# Substitutions in a nanobody against Trichuris dynein light chain

The starting design is a nanobody that rests its CDR2 and CDR3 loops against a helical face of dynein light chain from Trichuris. All structures here are modeled, and every statement about binding is a prediction from those models, not a measurement.

Target: MPQYANEHDVVALVFWVTNYKPTVELSEMDDEGQNLAIDLAIEALNKQMTERNVAAEIKRGFDNFYGGKWQCIVGREFSSHFDHEPNCFIYYFIGKYAILLWR

Starting design: QLQLVESGGGLVQAGGSMRLSCAASGTIDYYVYGWHRQAPGKQRELVAKIYKTYIRYDDSVKGRFTISRDNTKNTVYLQMNSLKVEDTAVYYCAAIDISGSSNTYWGQGTQVTVSS

Modelled complex:
Amino acid sequence: MPQYANEHDVVALVFWVTNYKPTVELSEMDDEGQNLAIDLAIEALNKQMTERNVAAEIKRGFDNFYGGKWQCIVGREFSSHFDHEPNCFIYYFIGKYAILLWR
Amino acid sequence: QLQLVESGGGLVQAGGSMRLSCAASGTIDYYVYGWHRQAPGKQRELVAKIYKTYIRYDDSVKGRFTISRDNTKNTVYLQMNSLKVEDTAVYYCAAIDISGSSNTYWGQGTQVTVSS
Repeated sequence: MPQYANEHDVVALVFWVTNYKPTVELSEMDDEGQNLAIDLAIEALNKQMTERNVAAEIKRGFDNFYGGKWQCIVGREFSSHFDHEPNCFIYYFIGKYAILLWR
Repeated sequence: QLQLVESGGGLVQAGGSMRLSCAASGTIDYYVYGWHRQAPGKQRELVAKIYKTYIRYDDSVKGRFTISRDNTKNTVYLQMNSLKVEDTAVYYCAAIDISGSSNTYWGQGTQVTVSS
């Protein structure tokens, strides 16, 4: 459960959870990495950033915490094809936003 | 500009414990905090990183060192237990801004000397 609404009433918390529900569709990443990817995405979306800037913040977070040069796509509908390092891939959703993150 | 001030270093016997503190000059959003160390004649190396509740350690310190953060004091700690002579180094606090320009801020360093 996200902690972002701990100072808000129950109604606001329910709307937050249902509007930004994280769903991991495919992952080659441990639980800690998945949780960080989700947290970074939710934080960026809560700042009402463009999809491009959301992708940039997720990438920067992973670059600085895990190292390397991570890549990130944020959008609603897209196709992709790429190679990635072991344990360095996640495809997930925050509500309607599809997110690819890999290295 | 964010300023970082380390404290808590000194001389300690092997097997002993020591806690380092890194006080930041203001509230920090989107910073990855870390402790790095540099022994004489060696390159500066990562010891531990913290972002919110997410923590990573260098393998050489896992199980002996603990990084933590007190957001109310804007302070990051490194608790060092079971110290070894090999842990002797200057320890530096770093903060990396993950929003915007990715600037890195460093403290002045604090000496830790572990005697046998």

Numbering is sequential along each chain. In CDR2, Tyr54 lies against target Glu32, Asn35, Leu36, Asp39 and Phe65. Binder Lys49, Tyr51 and Arg56 also gather around target Phe65, while binder Tyr30, Tyr51 and Lys52 reach target Glu43. CDR3 meets target Arg60, Gly61 and Asn64.

Each variant is made from the best design so far and compared with it. Only improvements carry forward.

## Tyr54 to Lys, Ser99 to Ile

Problem: What follows from changing Tyr54 to Lys in CDR2 and Ser99 to Ile in CDR3?

Solution: Predicted binding is greatly reduced, and no reliable pose emerges. Tyr54 supplied broad packing and hydrogen bonds to target Asn35, Leu36 and Asp39, whereas Ser99 only grazed the target. Losing the tyrosine is the likelier cause, though the substitutions are not separated.

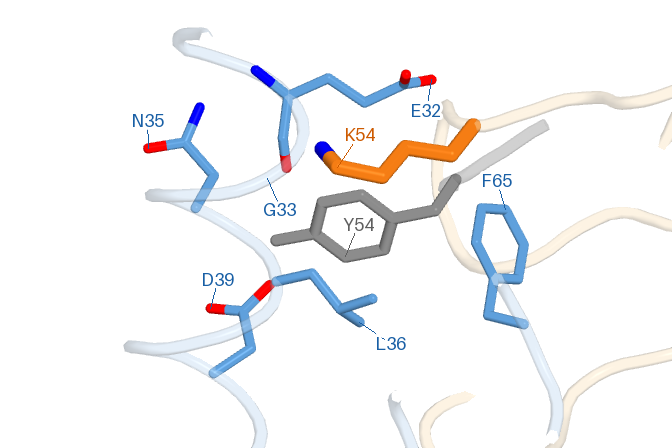
Tyr54 to Lys near target Asn35, Leu36, Asp39 and Phe65, with the old side chain gray, the new orange and target residues blue. Dashes in these pictures mark polar contacts in a single prediction; the text goes by what most predictions agree on, which may be fewer bonds.

## Lys49 to Ser

Problem: How does Lys49 to Ser in CDR2 fare?

Solution: It is predicted to be very damaging. Lysine lay against target Phe65 and hydrogen-bonded to the backbone of Asn64 and Phe65. Serine is probably too short for either job, and the binder's placement becomes uncertain.

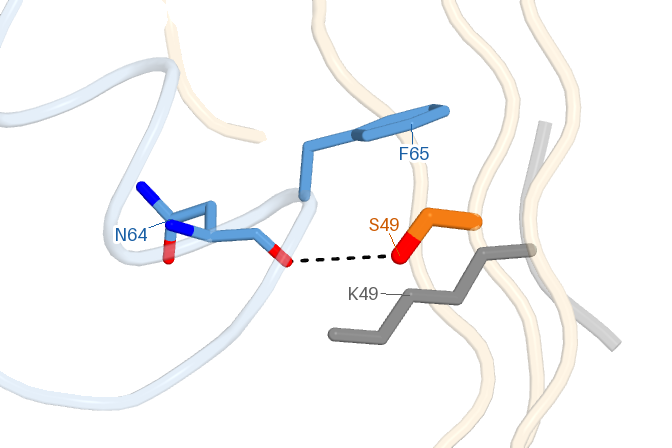
Lys49 to Ser beside target Asn64 and Phe65.

## Lys52 to Ala

Problem: What does Lys52 to Ala do in CDR2?

Solution: Predicted binding is essentially unchanged. Packing and a salt bridge with target Glu43 disappear, suggesting that this ion pair adds little, as is common where water competes for the charges.

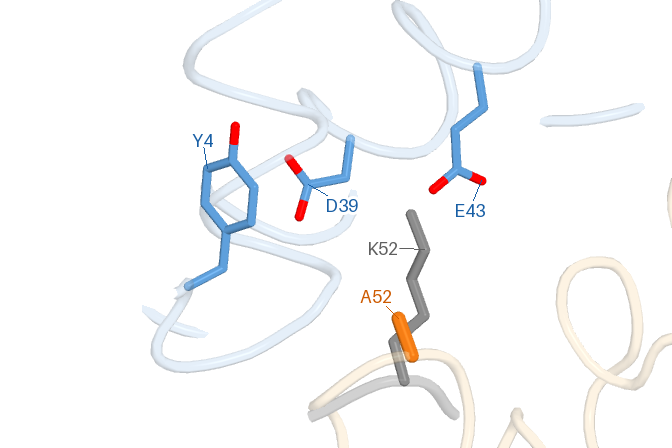
Lys52 to Ala near target Asp39 and Glu43.

## Ile55 to Leu

Problem: What is the effect of Ile55 to Leu in CDR2?

Solution: It is predicted to be tolerated, without gain. Both isomers merely brush target Glu32 and Phe65, so their shape seems unimportant.

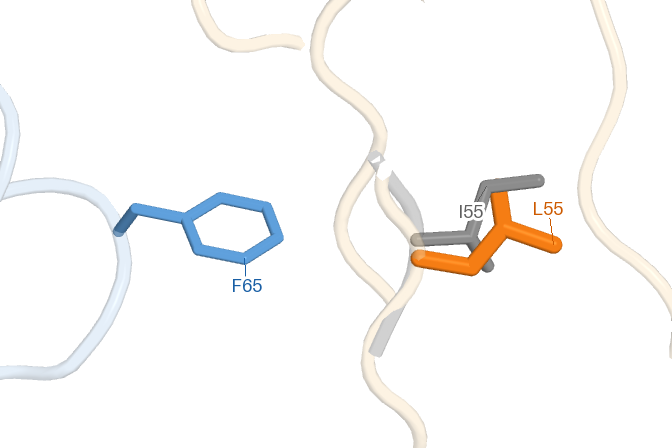
Ile55 to Leu beside target Phe65.

## Arg56 to His

Problem: How does Arg56 to His in CDR2 compare?

Solution: The variant is far less likely to bind, by the model, and has no dependable pose. Arginine rested against target Phe65 and Tyr66, aromatic residues that the shorter histidine may not reach.

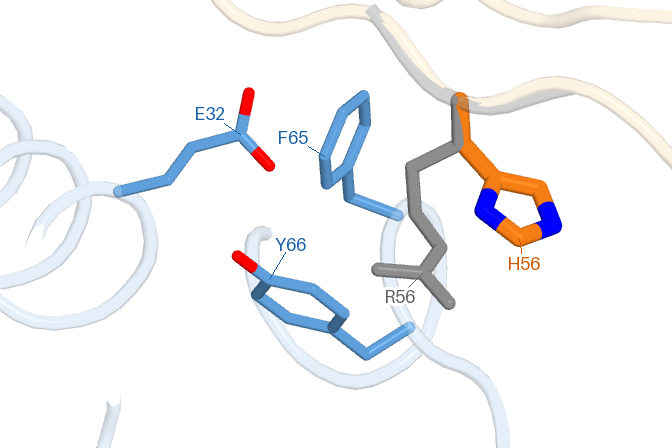
Arg56 to His, overlaid on the earlier pose, near target Phe65 and Tyr66.

## Asn103 to Thr

Problem: What happens with Asn103 to Thr in CDR3?

Solution: Predicted binding stays about the same, consistent with neither residue making lasting contact with the target.

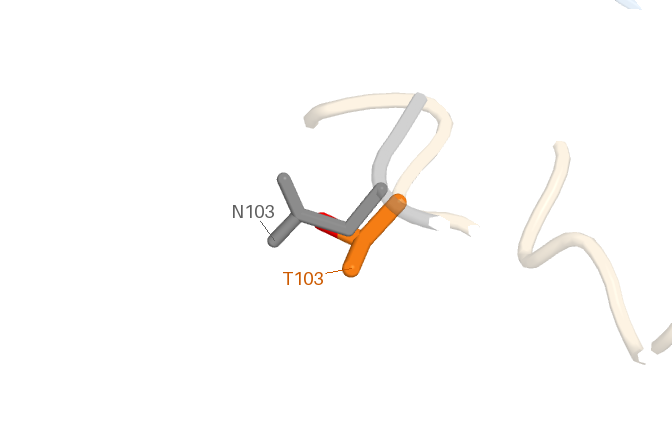
Asn103 to Thr, with no target residue close enough to draw.

## Arg56 to Val

Problem: How does Arg56 to Val fare?

Solution: It is expected to reduce affinity sharply, leaving no trustworthy pose. Like histidine, valine lacks arginine's length and flat, charged tip, which probably suit target Phe65 and Tyr66.

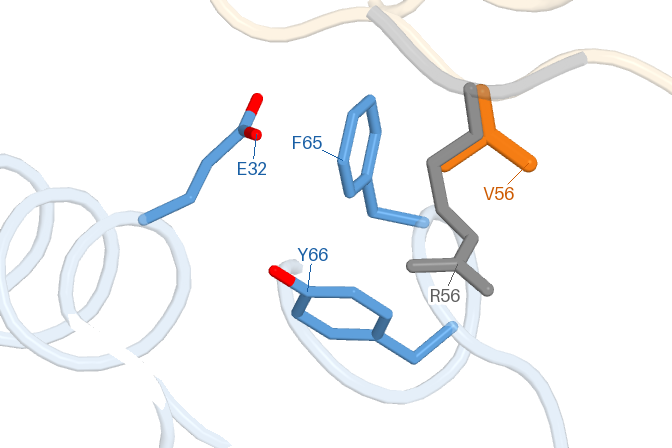
Arg56 to Val near target Phe65 and Tyr66.

## Gly100 to Glu

Problem: What does Gly100 to Glu do in CDR3?

Solution: Predicted binding is greatly improved, making this the best design so far. The position's backbone hydrogen bond moves from target Arg60 to Asn64. The backbones of binder Ile55, Asp97 and Ile98 gain bonds to target Glu32, Asn64 and Gly61, respectively. Glutamate forms no salt bridge, so the benefit may come from reseating the loop.

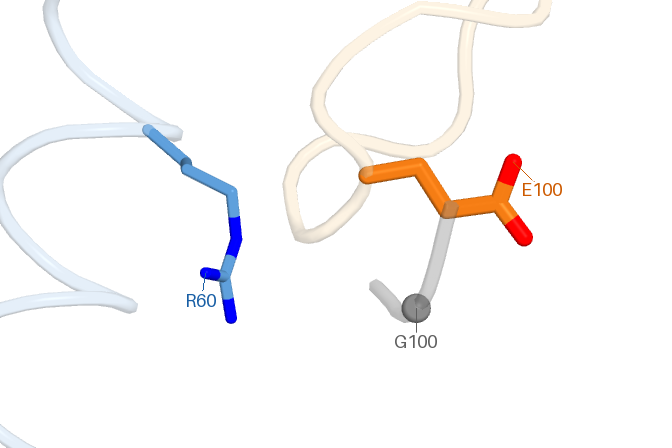
Gly100 to Glu near target Arg60, with the old binder overlaid on the new pose.

## Ile50 to Thr, Lys52 to Leu

Problem: What follows from combining Ile50 to Thr and Lys52 to Leu in CDR2?

Solution: Predicted binding falls steeply. Position 52 trades its salt bridge with target Glu43 for packing against Asp39, while position 50 still only skims target Phe65. Binder Tyr51, Ile55 and Asp97 lose hydrogen bonds. Alanine's earlier tolerance at 52 casts suspicion on Thr50, but leucine could also be responsible.

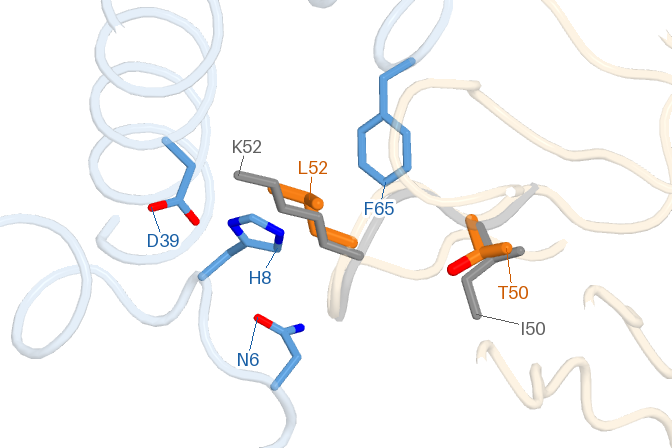
Ile50 to Thr and Lys52 to Leu near target Asp39 and Phe65, with the old binder overlaid on the new pose.

## Tyr33 to Met

Problem: How does Tyr33 to Met in CDR1 compare?

Solution: Predicted binding is reduced. Neither residue steadily touches the target, yet the backbone bonds gained by binder Ile55, Asp97 and Ile98 vanish. The tyrosine may support the binding loops from within the nanobody.

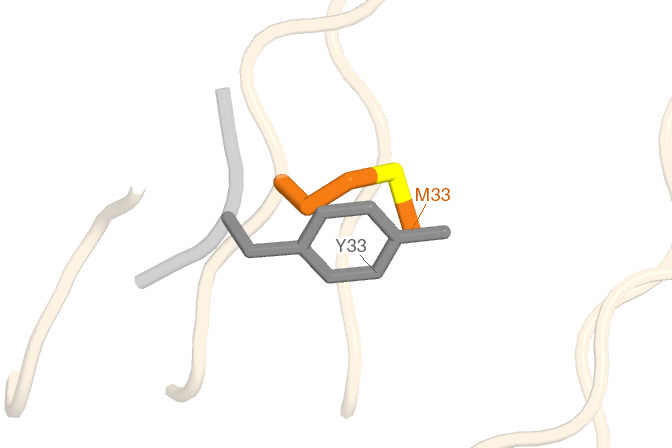
Tyr33 to Met, with no target residue close enough to draw.

## Tyr54 to Ala, Ser99 to Ala

Problem: What happens when Tyr54 to Ala accompanies Ser99 to Ala?

Solution: The pair is predicted to be very damaging. Ala54 still touches target Glu32, Leu36 and Phe65 but loses packing and hydrogen bonds with Asn35 and Asp39. Position 99 loses its backbone bond to target Arg60, and binder Tyr51, Asp97 and Ile98 also lose bonds. Either substitution could contribute.

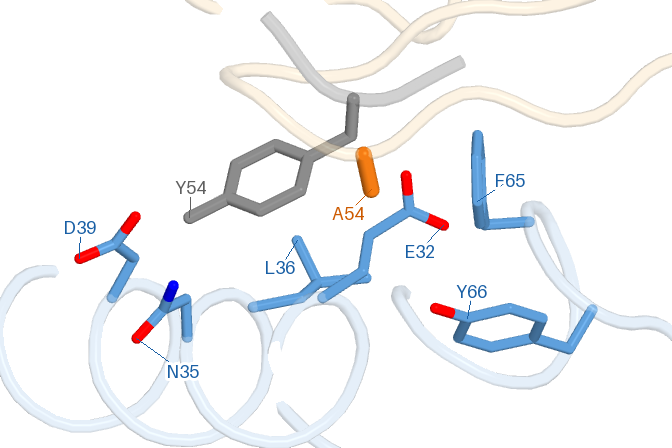
Tyr54 to Ala near target Asn35, Leu36, Asp39 and Phe65.

## Ile55 to Val

Problem: What is the effect of Ile55 to Val?

Solution: Expected affinity is about unchanged. The hydrogen bond to target Glu32 comes from the binder's backbone and survives with the smaller side chain.

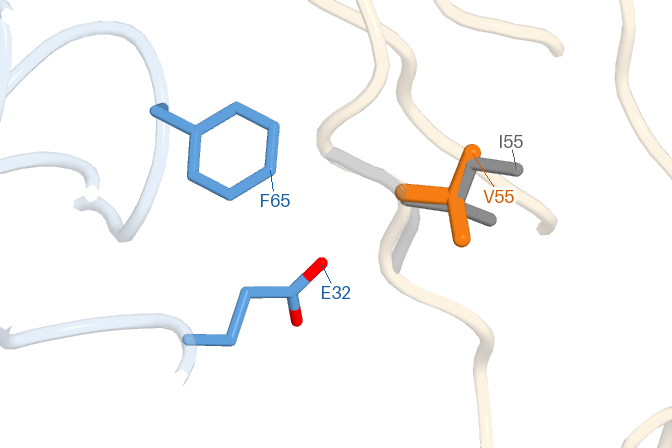
Ile55 to Val beside target Glu32 and Phe65.

## Ile50 to Val, Ile98 to Val

Problem: How do Ile50 to Val in CDR2 and Ile98 to Val in CDR3 fare together?

Solution: By the model, binding is far less likely and the pose is uncertain. Ile98 sat against target Gly61, its backbone bonding to Gly61 and Asn64, while Ile50 hardly met the target. Trimming them might loosen the interface, the binder's own packing, or both.

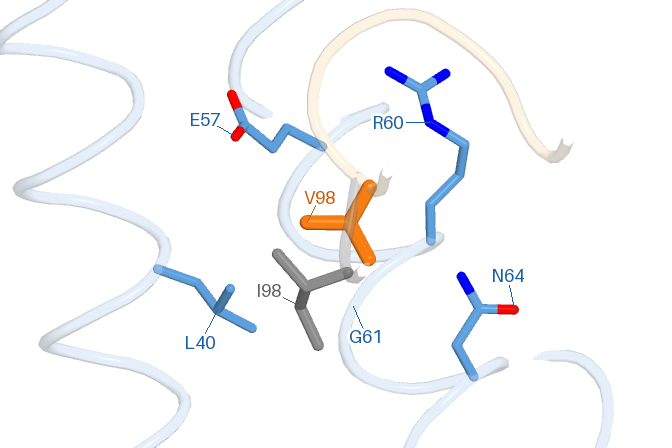
Ile98 to Val near target Arg60, Gly61 and Asn64.

## Glu100 to Gln

Problem: What does Glu100 to Gln do?

Solution: Predicted binding is greatly reduced. Glutamine loses the backbone bond to target Asn64 and only grazes Arg60. Binder Ile55, Asp97 and Ile98 lose bonds too, although Tyr30 and Tyr51 regain packing. The binder seems to slip toward its starting arrangement, but the contacts do not explain why.

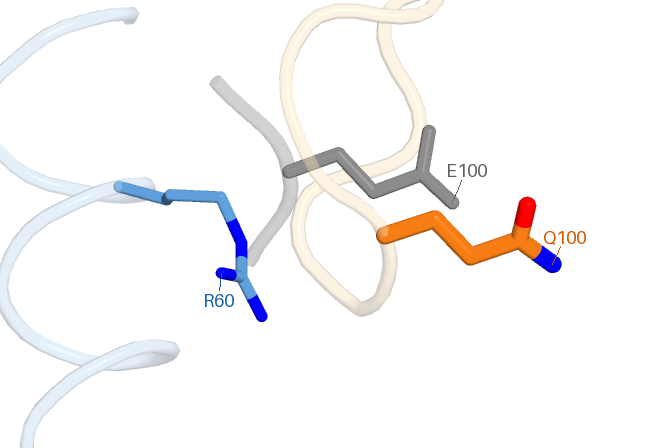
Glu100 to Gln near target Arg60, with the old binder overlaid on the new pose.

## Ile98 to Trp

Problem: How does Ile98 to Trp compare?

Solution: It is expected to reduce affinity severely. Tryptophan spreads across target Leu40, Gly61 and Asn64, but backbone bonds from binder positions 97, 98 and 100 disappear. Its bulk probably holds the loop off the helix.

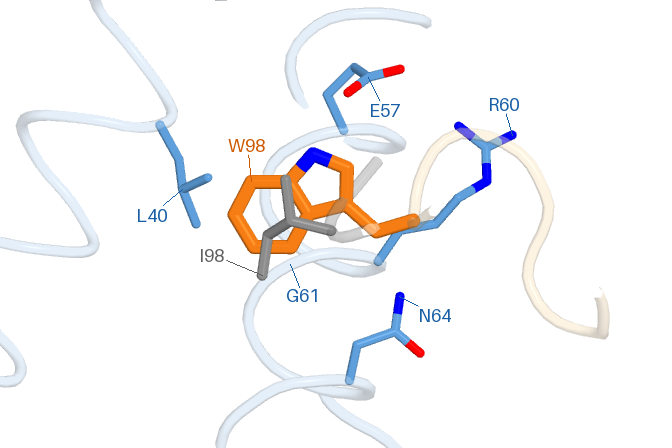
Ile98 to Trp near target Leu40, Gly61 and Asn64.

## Tyr54 to Val

Problem: What happens with Tyr54 to Val?

Solution: Predicted binding drops sharply, with no convincing pose. This variant isolates position 54. Valine presumably cannot replace the ring's broad packing or the hydrogen bonds to target Asn35 and Asp39.

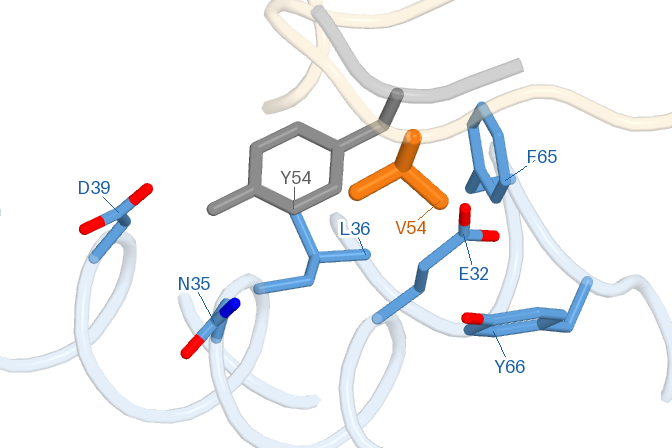
Tyr54 to Val near target Asn35, Leu36, Asp39 and Phe65.

## Lys49 to Val

Problem: What is the effect of Lys49 to Val?

Solution: It is predicted to be highly damaging, and the binder cannot be placed reliably. Like serine, valine lacks the long, amine-tipped chain that appears necessary to reach the backbone of target Asn64 and Phe65.

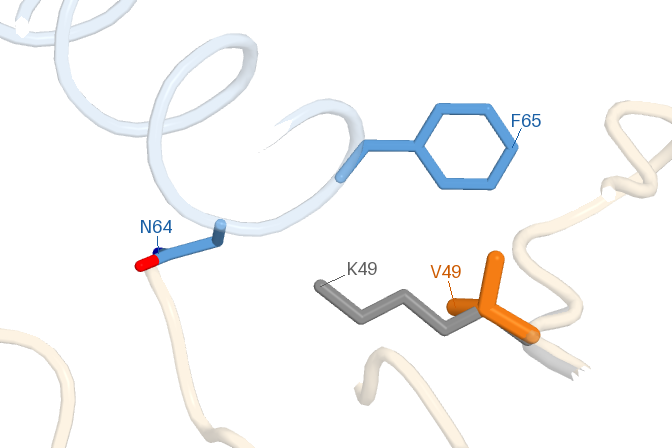
Lys49 to Val, overlaid on the earlier pose, beside target Asn64 and Phe65.

## Asp97 to Leu

Problem: How does Asp97 to Leu in CDR3 fare?

Solution: It is expected to enhance affinity and is carried forward. The backbone bond to target Asn64 remains, and binder Ser99 gains packing against target Glu57. Removing a negative charge may ease the loop's approach to that glutamate.

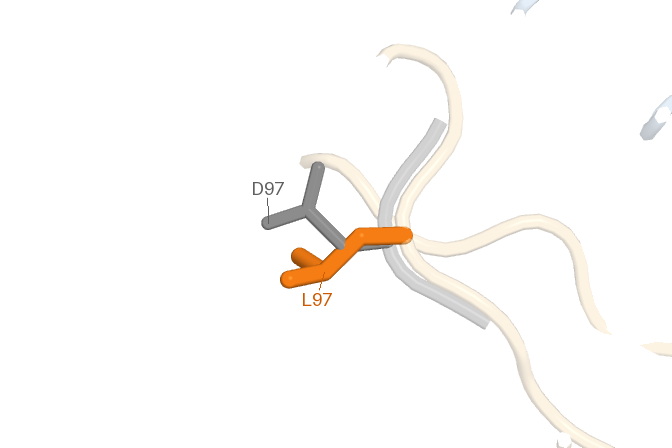
Asp97 to Leu, with no target residue close enough to draw.

## Tyr30 to Gly, Glu100 to Ser

Problem: What follows from Tyr30 to Gly in CDR1 together with Glu100 to Ser?

Solution: The pair is predicted to be advantageous and is kept. Position 30 has no stable contact before or after. Ser100 preserves the backbone bond to target Asn64 while removing a negative charge near target Glu57, whose backbone now bonds to binder Ser99. Binder Tyr51 and Ile98 lose bonds to target Glu43 and Gly61, respectively. Relieved repulsion is plausible, but neither substitution is tested alone.

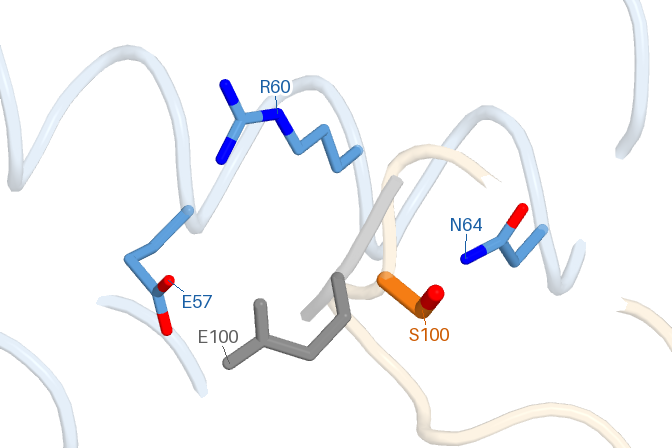
Glu100 to Ser near target Glu57, Arg60 and Asn64.

## What this target wants

The best design overall carries Tyr30 to Gly, Asp97 to Leu and Gly100 to Ser, and its predicted binding is greatly improved over the start.

Final design: QLQLVESGGGLVQAGGSMRLSCAASGTIDGYVYGWHRQAPGKQRELVAKIYKTYIRYDDSVKGRFTISRDNTKNTVYLQMNSLKVEDTAVYYCAAILISSSSNTYWGQGTQVTVSS

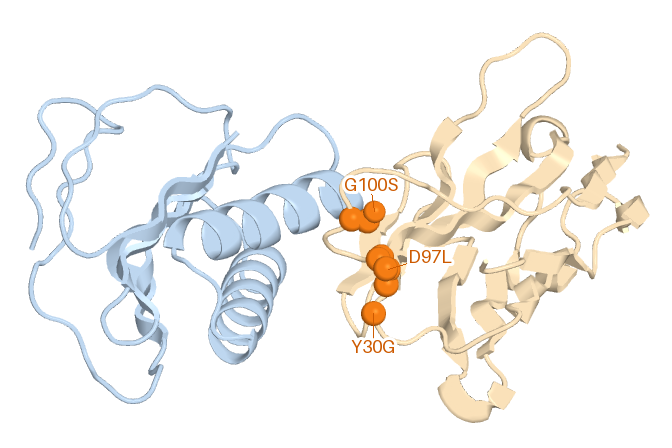
The final complex, with the target pale blue, the binder pale orange and side chains that differ from the start as orange spheres.

The predictions favor a CDR2 that surrounds target Phe65. Tyr54 offers an aromatic ring and hydrogen bonds to target Asn35 and Asp39, Lys49 reaches the backbone of target Asn64, and Arg56 lies along target Phe65 and Tyr66. Every replacement tried at these positions belongs to a variant with far weaker predicted binding.

In CDR3, the model favors a backbone close enough to bond with target Asn64, and isoleucine at 98 against target Gly61. Leucine at 97 and serine at 100 preserve that fit without placing negative charge near target Glu57.

Alanine at 52, leucine or valine at 55 and threonine at 103 appear tolerated. The predictions argue against shortening binder Lys49 or Arg56, removing the ring of Tyr54 or Tyr33, and placing tryptophan at 98 or glycine or glutamine at 100. Changes at Ile50, tried only in pairs, also warrant caution.